# A nanobody against a thioredoxin domain-containing protein from Neoptera

Target sequence: MLRTGFRVVYRAVGTRGYTSAAPEKTVASSSFKVQDSKDFTDRVKNAKVPVIVDFFATWCNPCRLLTPRIEQVVAEKQGKILLAKVDIDENTDLALDYEVGSVPVLMVMKDGKVLEKIIGLQDTDKLRKFVSKHADS

Starting nanobody, numbered sequentially along the chain: QLQLVESGGGLVQAGGSLRLSCTASGSADLMGWFRQGPGKEREFVAYIRVSGGSTYYADSVKGRFTISRDNAKNTLYLQMNSLKSEDTAVYYCAAYKYRRDYVEFVWGKGTRVTVSS

Backbone model:
Amino acid sequence: MLRTGFRVVYRAVGTRGYTSAAPEKTVASSSFKVQDSKDFTDRVKNAKVPVIVDFFATWCNPCRLLTPRIEQVVAEKQGKILLAKVDIDENTDLALDYEVGSVPVLMVMKDGKVLEKIIGLQDTDKLRKFVSKHADS
Amino acid sequence: QLQLVESGGGLVQAGGSLRLSCTASGSADLMGWFRQGPGKEREFVAYIRVSGGSTYYADSVKGRFTISRDNAKNTLYLQMNSLKSEDTAVYYCAAYKYRRDYVEFVWGKGTRVTVSS
Repeated sequence: MLRTGFRVVYRAVGTRGYTSAAPEKTVASSSFKVQDSKDFTDRVKNAKVPVIVDFFATWCNPCRLLTPRIEQVVAEKQGKILLAKVDIDENTDLALDYEVGSVPVLMVMKDGKVLEKIIGLQDTDKLRKFVSKHADS
Repeated sequence: QLQLVESGGGLVQAGGSLRLSCTASGSADLMGWFRQGPGKEREFVAYIRVSGGSTYYADSVKGRFTISRDNAKNTLYLQMNSLKSEDTAVYYCAAYKYRRDYVEFVWGKGTRVTVSS
């Protein structure tokens, strides 16, 4: 429960990613935190490349381990696939709309449709296979 | 799948009290309350760990709200005292079940609390 802070604090931090001191390279990075349902529509459903959606929560220990792994793997694809991170406590409507009942969940979305999903913590090698399947197709 | 049923919402005058209940159909490891006020984003209110009973509160409700559980009835409570108009919201019960590599969760459909001034 150390991460049960206030939504206002989480929104401010989430808007600029996970670190406050990161250079503007993170703006051009392959990953971003979804702010709300409109942001999800604009940056995920309407994206020109496939997007992996990482549903997570701040109190979820497996999520804390998965997110940096999937961030690394997606960055290796140099923009051929993107990562959208969705905090389920900040975006309950998205979690309900996509029938997310556990965290973490990775969903691959393309042209507004869910192509595949995986549930739970995965090692980096499995994540590379998962991402390459959709980034290189 | 775990199901949650909230009750106890209603209209109450500022300064009053109200107790919300949430009955779960199965076991959980963590339970809590969230709320969403008119035109506002959903916010955390309180959590309780089922094992050990540790509690955590949002700063906005500390000292006024108390989260508790009746293990025999599998029921979560939120005692809300010294209510303010800012506490007007739909209150959602949440339950979480830890697995090795993921956490399962469910939210209830909510119960409305209206605090009149």

All structures and outcomes here are computed, with changes in binding judged by how a predictive model scores the interface and not by experiment.

## The CDR3 loop near target Trp59 and Pro62

The first variant is Y98F, in CDR3, the binder's third hypervariable loop. Tyr98 has no consistent contact with the target in the starting design. The change is predicted to be advantageous, and the variant becomes the current lead. Phe98 rests against target Trp59, while binder Tyr102 loses its packing with target Ser102. Removing the hydroxyl probably lets the ring settle beside the tryptophan without burying a polar group.

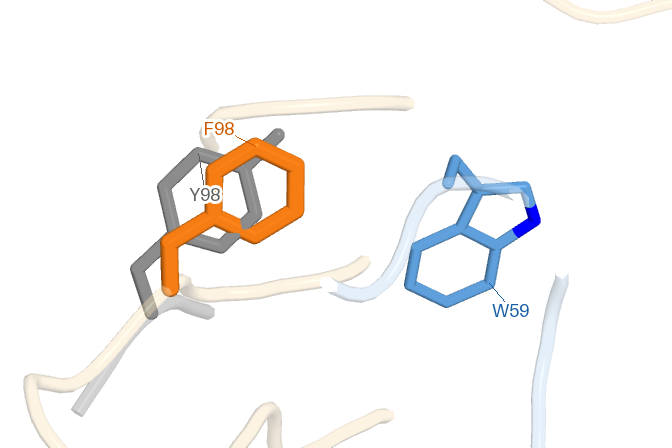
Y98F beside target Trp59, with the old side chain in gray, the new one in orange and the target in blue. In every panel, a dashed line is a polar contact in that particular model; the description keeps to bonds found in a majority of the models.

R100M replaces a binder arginine that only grazes target Pro62. The change is predicted to be tolerated but brings no gain, so Arg100 stays. Methionine grazes the same proline, suggesting that the positive charge matters little here.

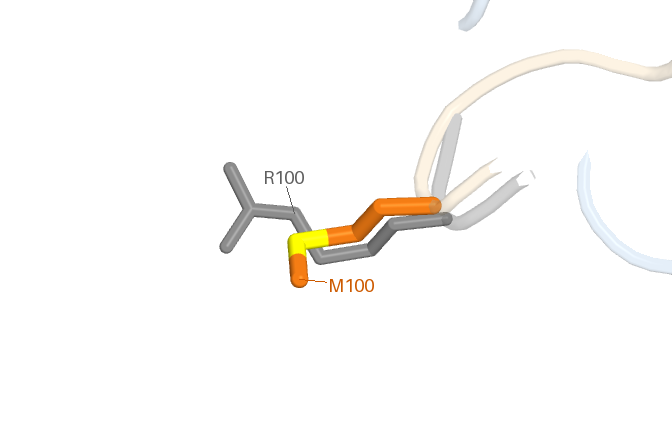
R100M, with no target residue near enough to be drawn.

R100P+Y102P changes that arginine together with binder Tyr102, which lightly brushes target Pro62, Ser102, Val103, Pro104 and Gly120. The modelled interaction gets much weaker, and both changes are dropped. No reliable binding pose emerges. Proline restricts the backbone and removes an amide hydrogen, so the pair may distort the stretch where binder Asp101 and Val103 form backbone hydrogen bonds with the target. Neither proline can be blamed individually.

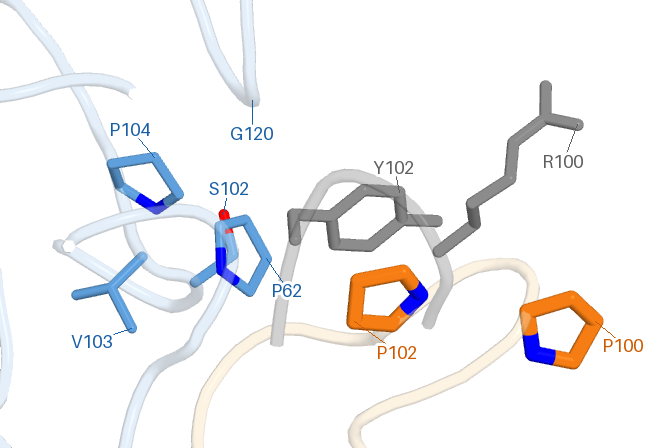
R100P+Y102P laid onto the earlier design's pose, with target Pro62, Ser102, Val103, Pro104 and Gly120.

## Side chains facing target Trp59 and Gly101

The next variant is F98I+F105M. Binder Phe98 touches target Trp59, while binder Phe105 lies against target Ile88 and the stretch from Val100 to Val103, making a backbone hydrogen bond to Gly101. By the score, the variant is far inferior to the current lead. Met105 keeps the partners and hydrogen bond of Phe105, but Ile98 has no lasting contact. Loss of the ring at 98 is a plausible cause, although methionine may also contribute.

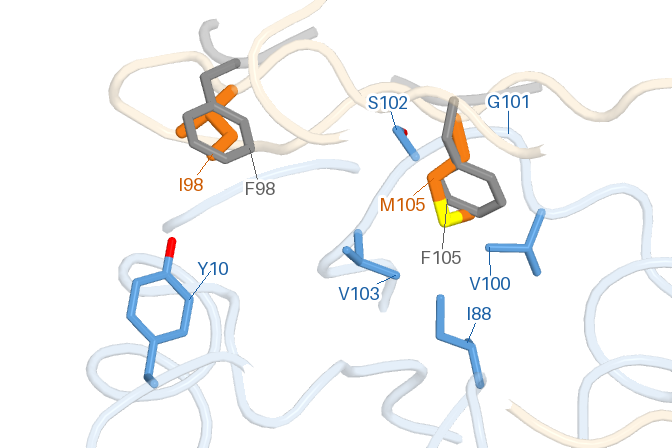
F98I+F105M, with the old binder laid onto the new pose, near target Ile88 and Val100 to Val103.

Y96H alters another binder ring that leans on target Trp59. This is predicted to be damaging, and Tyr96 is retained. Histidine still touches the tryptophan, so the contacts alone do not explain the decline. Its smaller, more polar ring may cover the indole less effectively.

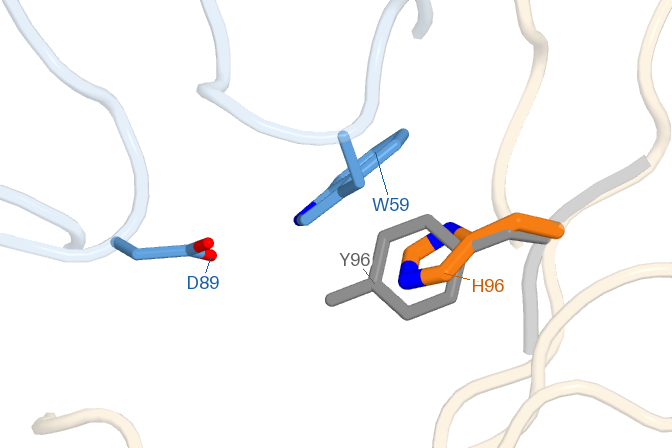
Y96H with target Trp59 and Asp89.

F98L exchanges the binder phenylalanine beside target Trp59 for leucine. The modelled interaction becomes much weaker, leaving the current lead in place. Leu98 makes no consistent contact and the pose shifts: binder Leu30 leaves target Trp59, while binder Trp107 gains contact with target Ile88. Since both leucine and isoleucine lose the tryptophan, position 98 seems to need a flat aromatic surface as well as hydrophobicity.

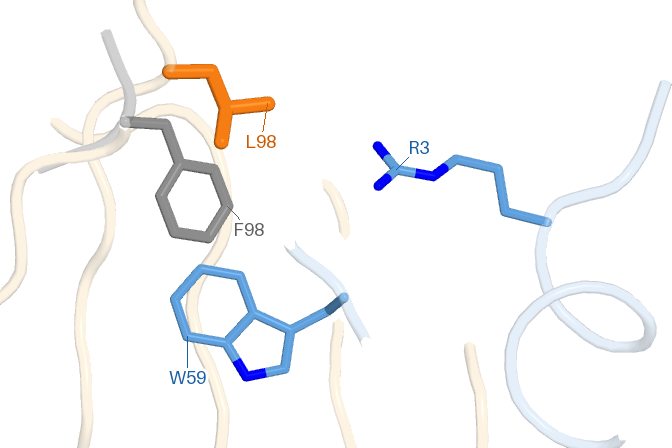
F98L with target Arg3 and Trp59.

Y96R puts a long, charged side chain where binder Tyr96 meets target Trp59. The change is predicted to be severely damaging and is discarded. The variant cannot be placed on the target with confidence, so its contacts are unknown. Arginine can stack on tryptophan in other settings, but this position appears to prefer tyrosine's broad, neutral ring.

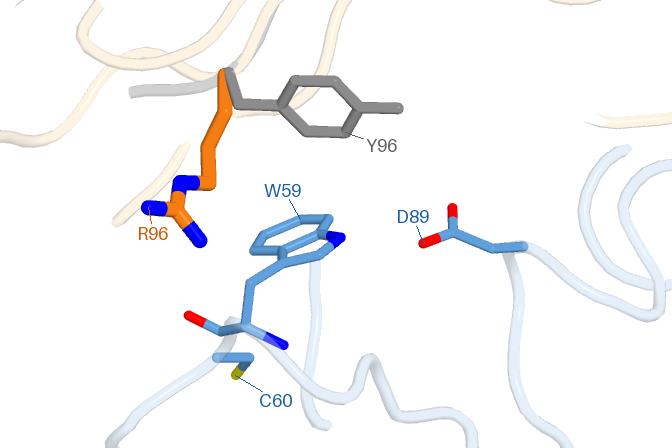
Y96R laid onto the earlier design's pose, with target Trp59, Cys60 and Asp89.

F105I changes the binder ring that covers target Ile88 and Val100 to Val103. The variant is superior by the score and becomes the current lead, carrying Y98F with it. Ile105 preserves the backbone hydrogen bond to target Gly101 and touches Gly101, Ser102 and Val103, but no longer Ile88 or Val100. That smaller footprint does not explain the gain. One possibility is that isoleucine, branched at its beta carbon, favors the extended backbone that pairs with the target.

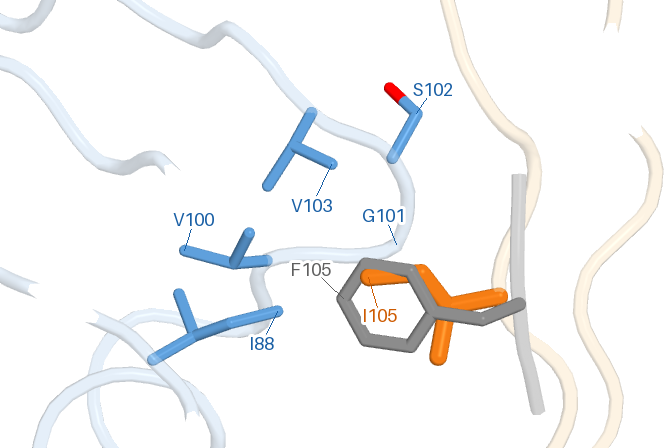
F105I with target Ile88 and Val100 to Val103.

I105L swaps this isoleucine, lying along target Gly101 to Val103, for its isomer. The modelled interaction weakens sharply, so Ile105 stays. Leucine keeps the same contacts and hydrogen bond and even reaches target Ile88. With the two side chains equal in size, the position of the branch probably matters more than the range of neighbors touched.

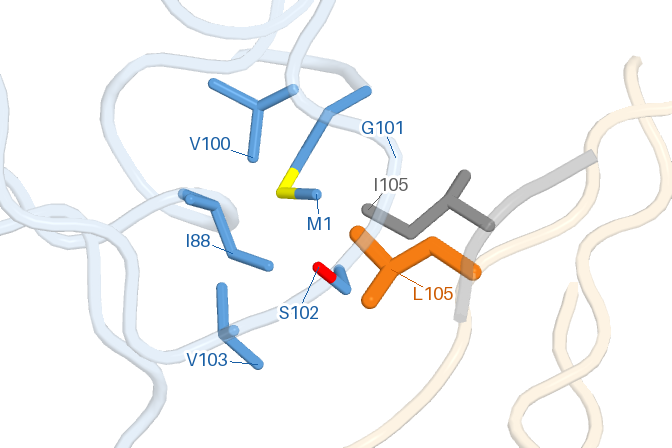
I105L with target Met1, Ile88 and Val100 to Val103.

F98Y returns a hydroxyl to the binder ring resting on target Trp59. The result is inferior by the score, and Phe98 is kept. Tyr98 only skims the tryptophan, and binder Tyr102 regains its packing with target Ser102. This mirrors the first variant and supports the inference that the hydroxyl hinders close contact between the rings.

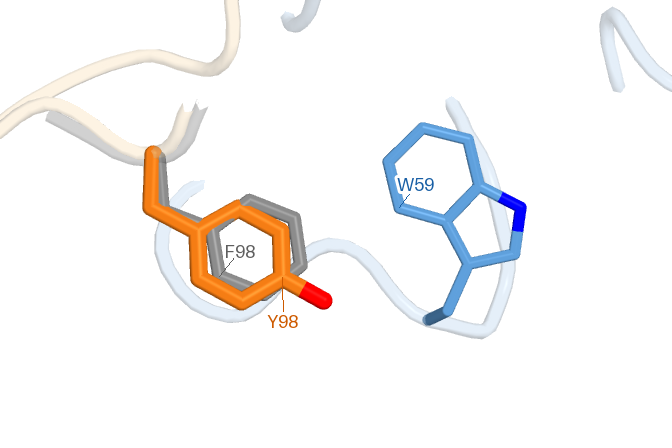
F98Y beside target Trp59.

## The rim of the interface and the surroundings of target Trp59

R99Y replaces a binder arginine that has no stable partner on the target. The modelled interaction gets stronger, and the change joins Y98F and F105I in the current lead. Tyr99 has no stable partner either, so any explanation is tentative. It may influence the shape of CDR3 or ease a cluster of positive charges there.

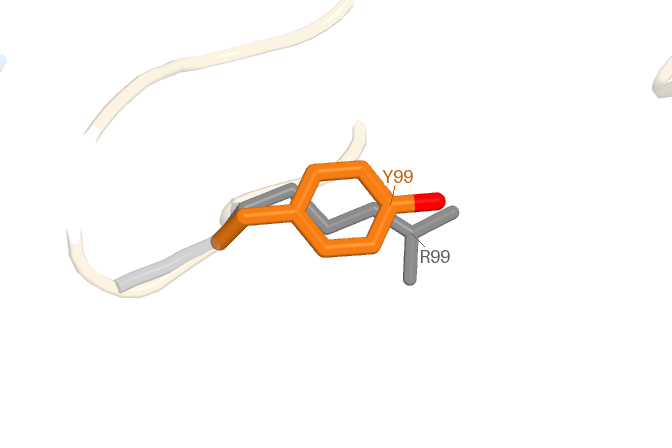
R99Y, with no target residue close enough to show.

S51G removes a small side chain in the binder's CDR2 that makes no regular contact with the target. The variant is about level with the current lead and is not carried forward. Glycine also stays out of contact, consistent with a position that contributes little.

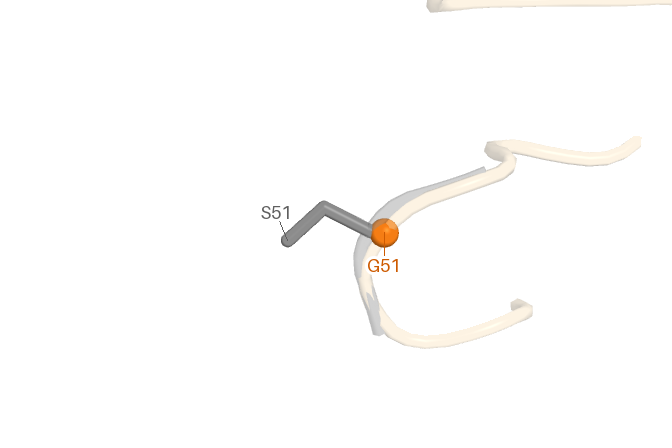
S51G, with no target residue within drawing distance.

L30R+Y96L changes two binder residues that both lie against target Trp59. The pair is predicted to be highly damaging and is set aside. Leu96 still touches the tryptophan, but Arg30 finds no steady partner. Binder Tyr47 also loses its hydrogen bond and packing with target Trp59, and binder Arg42 loses its backbone hydrogen bond to target Asp93. Disturbing the tryptophan's surroundings seems to loosen the wider interface, though the share of each change is unknown.

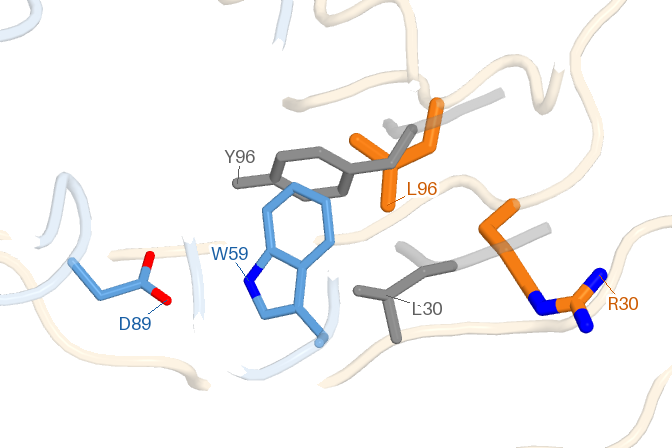
L30R+Y96L with target Trp59 and Asp89.

In R49Y+K97P, the binder gives up Arg49, which just brushes target Trp59, and Lys97, which has no consistent contact. The combination is predicted to be advantageous, and both changes enter the current lead. Tyr49 still only brushes the tryptophan, and Pro97 gains no partner. Elsewhere, binder Glu41 loses a hydrogen bond to target Ser37, and binder Ile105 loses contact with target Val103. These contacts do not account for the improvement. Proline may stiffen CDR3, or reduced positive charge may help, but neither change is tested alone.

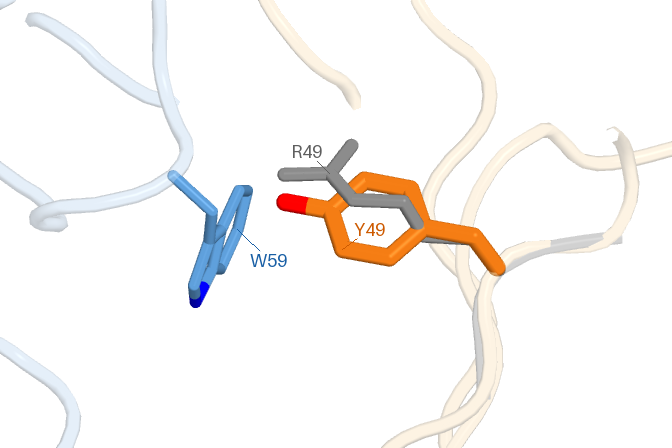
R49Y beside target Trp59.

Y99F removes the hydroxyl from binder Tyr99, which has no lasting contact with the target. The modelled interaction is essentially unchanged, and Tyr99 remains. Phe99 likewise has no partner, so the earlier gain at this position probably does not depend on the hydroxyl.

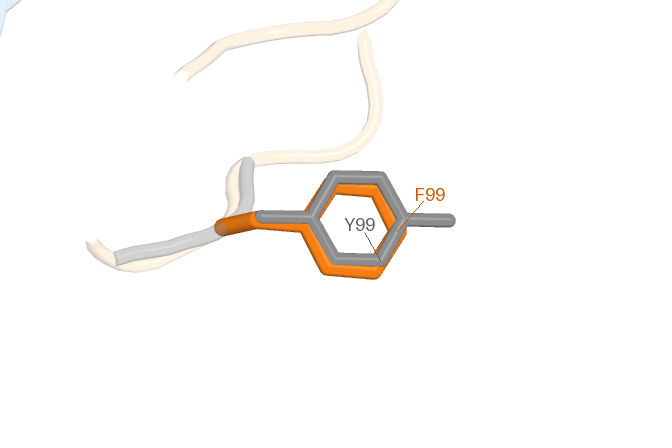
Y99F, with no target residue near enough to appear.

E104Q neutralizes a binder glutamate in glancing contact with target Gly101 and Ser102. It is predicted to be tolerated, without benefit, and the current lead stands. Glutamine makes the same light contacts, suggesting that the negative charge is dispensable.

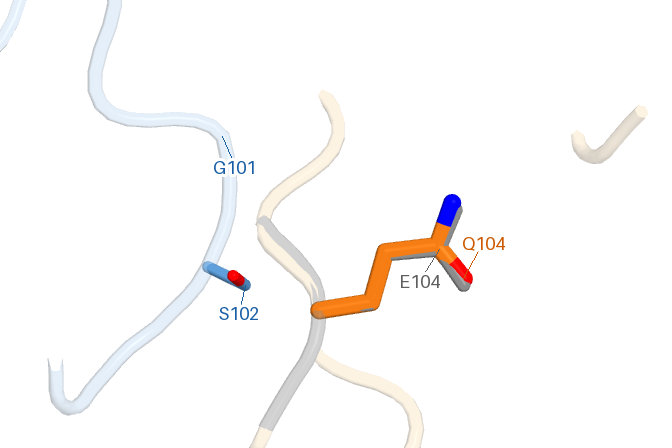
E104Q with target Gly101 and Ser102.

## The interface as a whole

The best design carries R49Y+K97P+Y98F+R99Y+F105I. By the score it is far superior to the starting nanobody, and its interface is predicted with confidence.

Final sequence: QLQLVESGGGLVQAGGSLRLSCTASGSADLMGWFRQGPGKEREFVAYIYVSGGSTYYADSVKGRFTISRDNAKNTLYLQMNSLKSEDTAVYYCAAYPFYRDYVEIVWGKGTRVTVSS

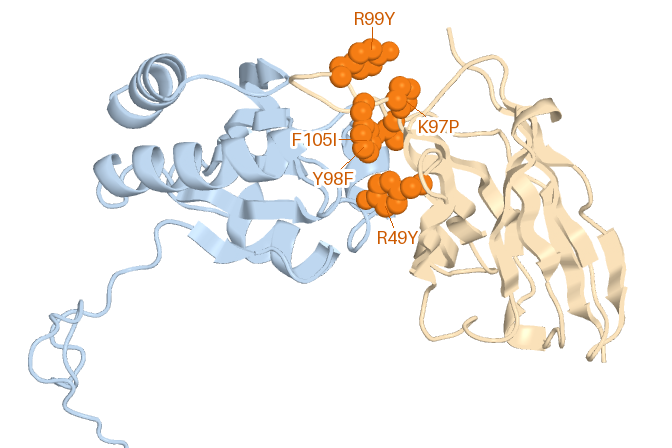
The final complex, with the target in pale blue, the binder in pale orange and side chains that differ from the start as orange spheres.

The predictions favor a binder that surrounds target Trp59 with aromatic and aliphatic side chains, here Leu30, Tyr47, Tyr96, Phe98 and Val103. Among the residues tried, tyrosine suits binder position 96 and phenylalanine suits 98.

They also favor backbone pairing along CDR3, where binder Asp101, Val103 and Ile105 form hydrogen bonds with target Leu121, Val103 and Gly101, respectively. Beta-branched isoleucine is the preferred side chain at 105. Binder Phe34, Arg42 and Trp107 cover the target helix around Thr92, and binder Tyr47 hydrogen-bonds to target Trp59 and Asp89, although no variant tests these framework positions.

At the binder's rim, the predictions prefer an aromatic residue to arginine at 99 and favor Tyr49 and Pro97 as a pair, while allowing Gly51, Met100 or Gln104. They argue against histidine or arginine at 96, a hydroxyl or an aliphatic side chain at 98, leucine at 105, and the combinations L30R+Y96L and R100P+Y102P.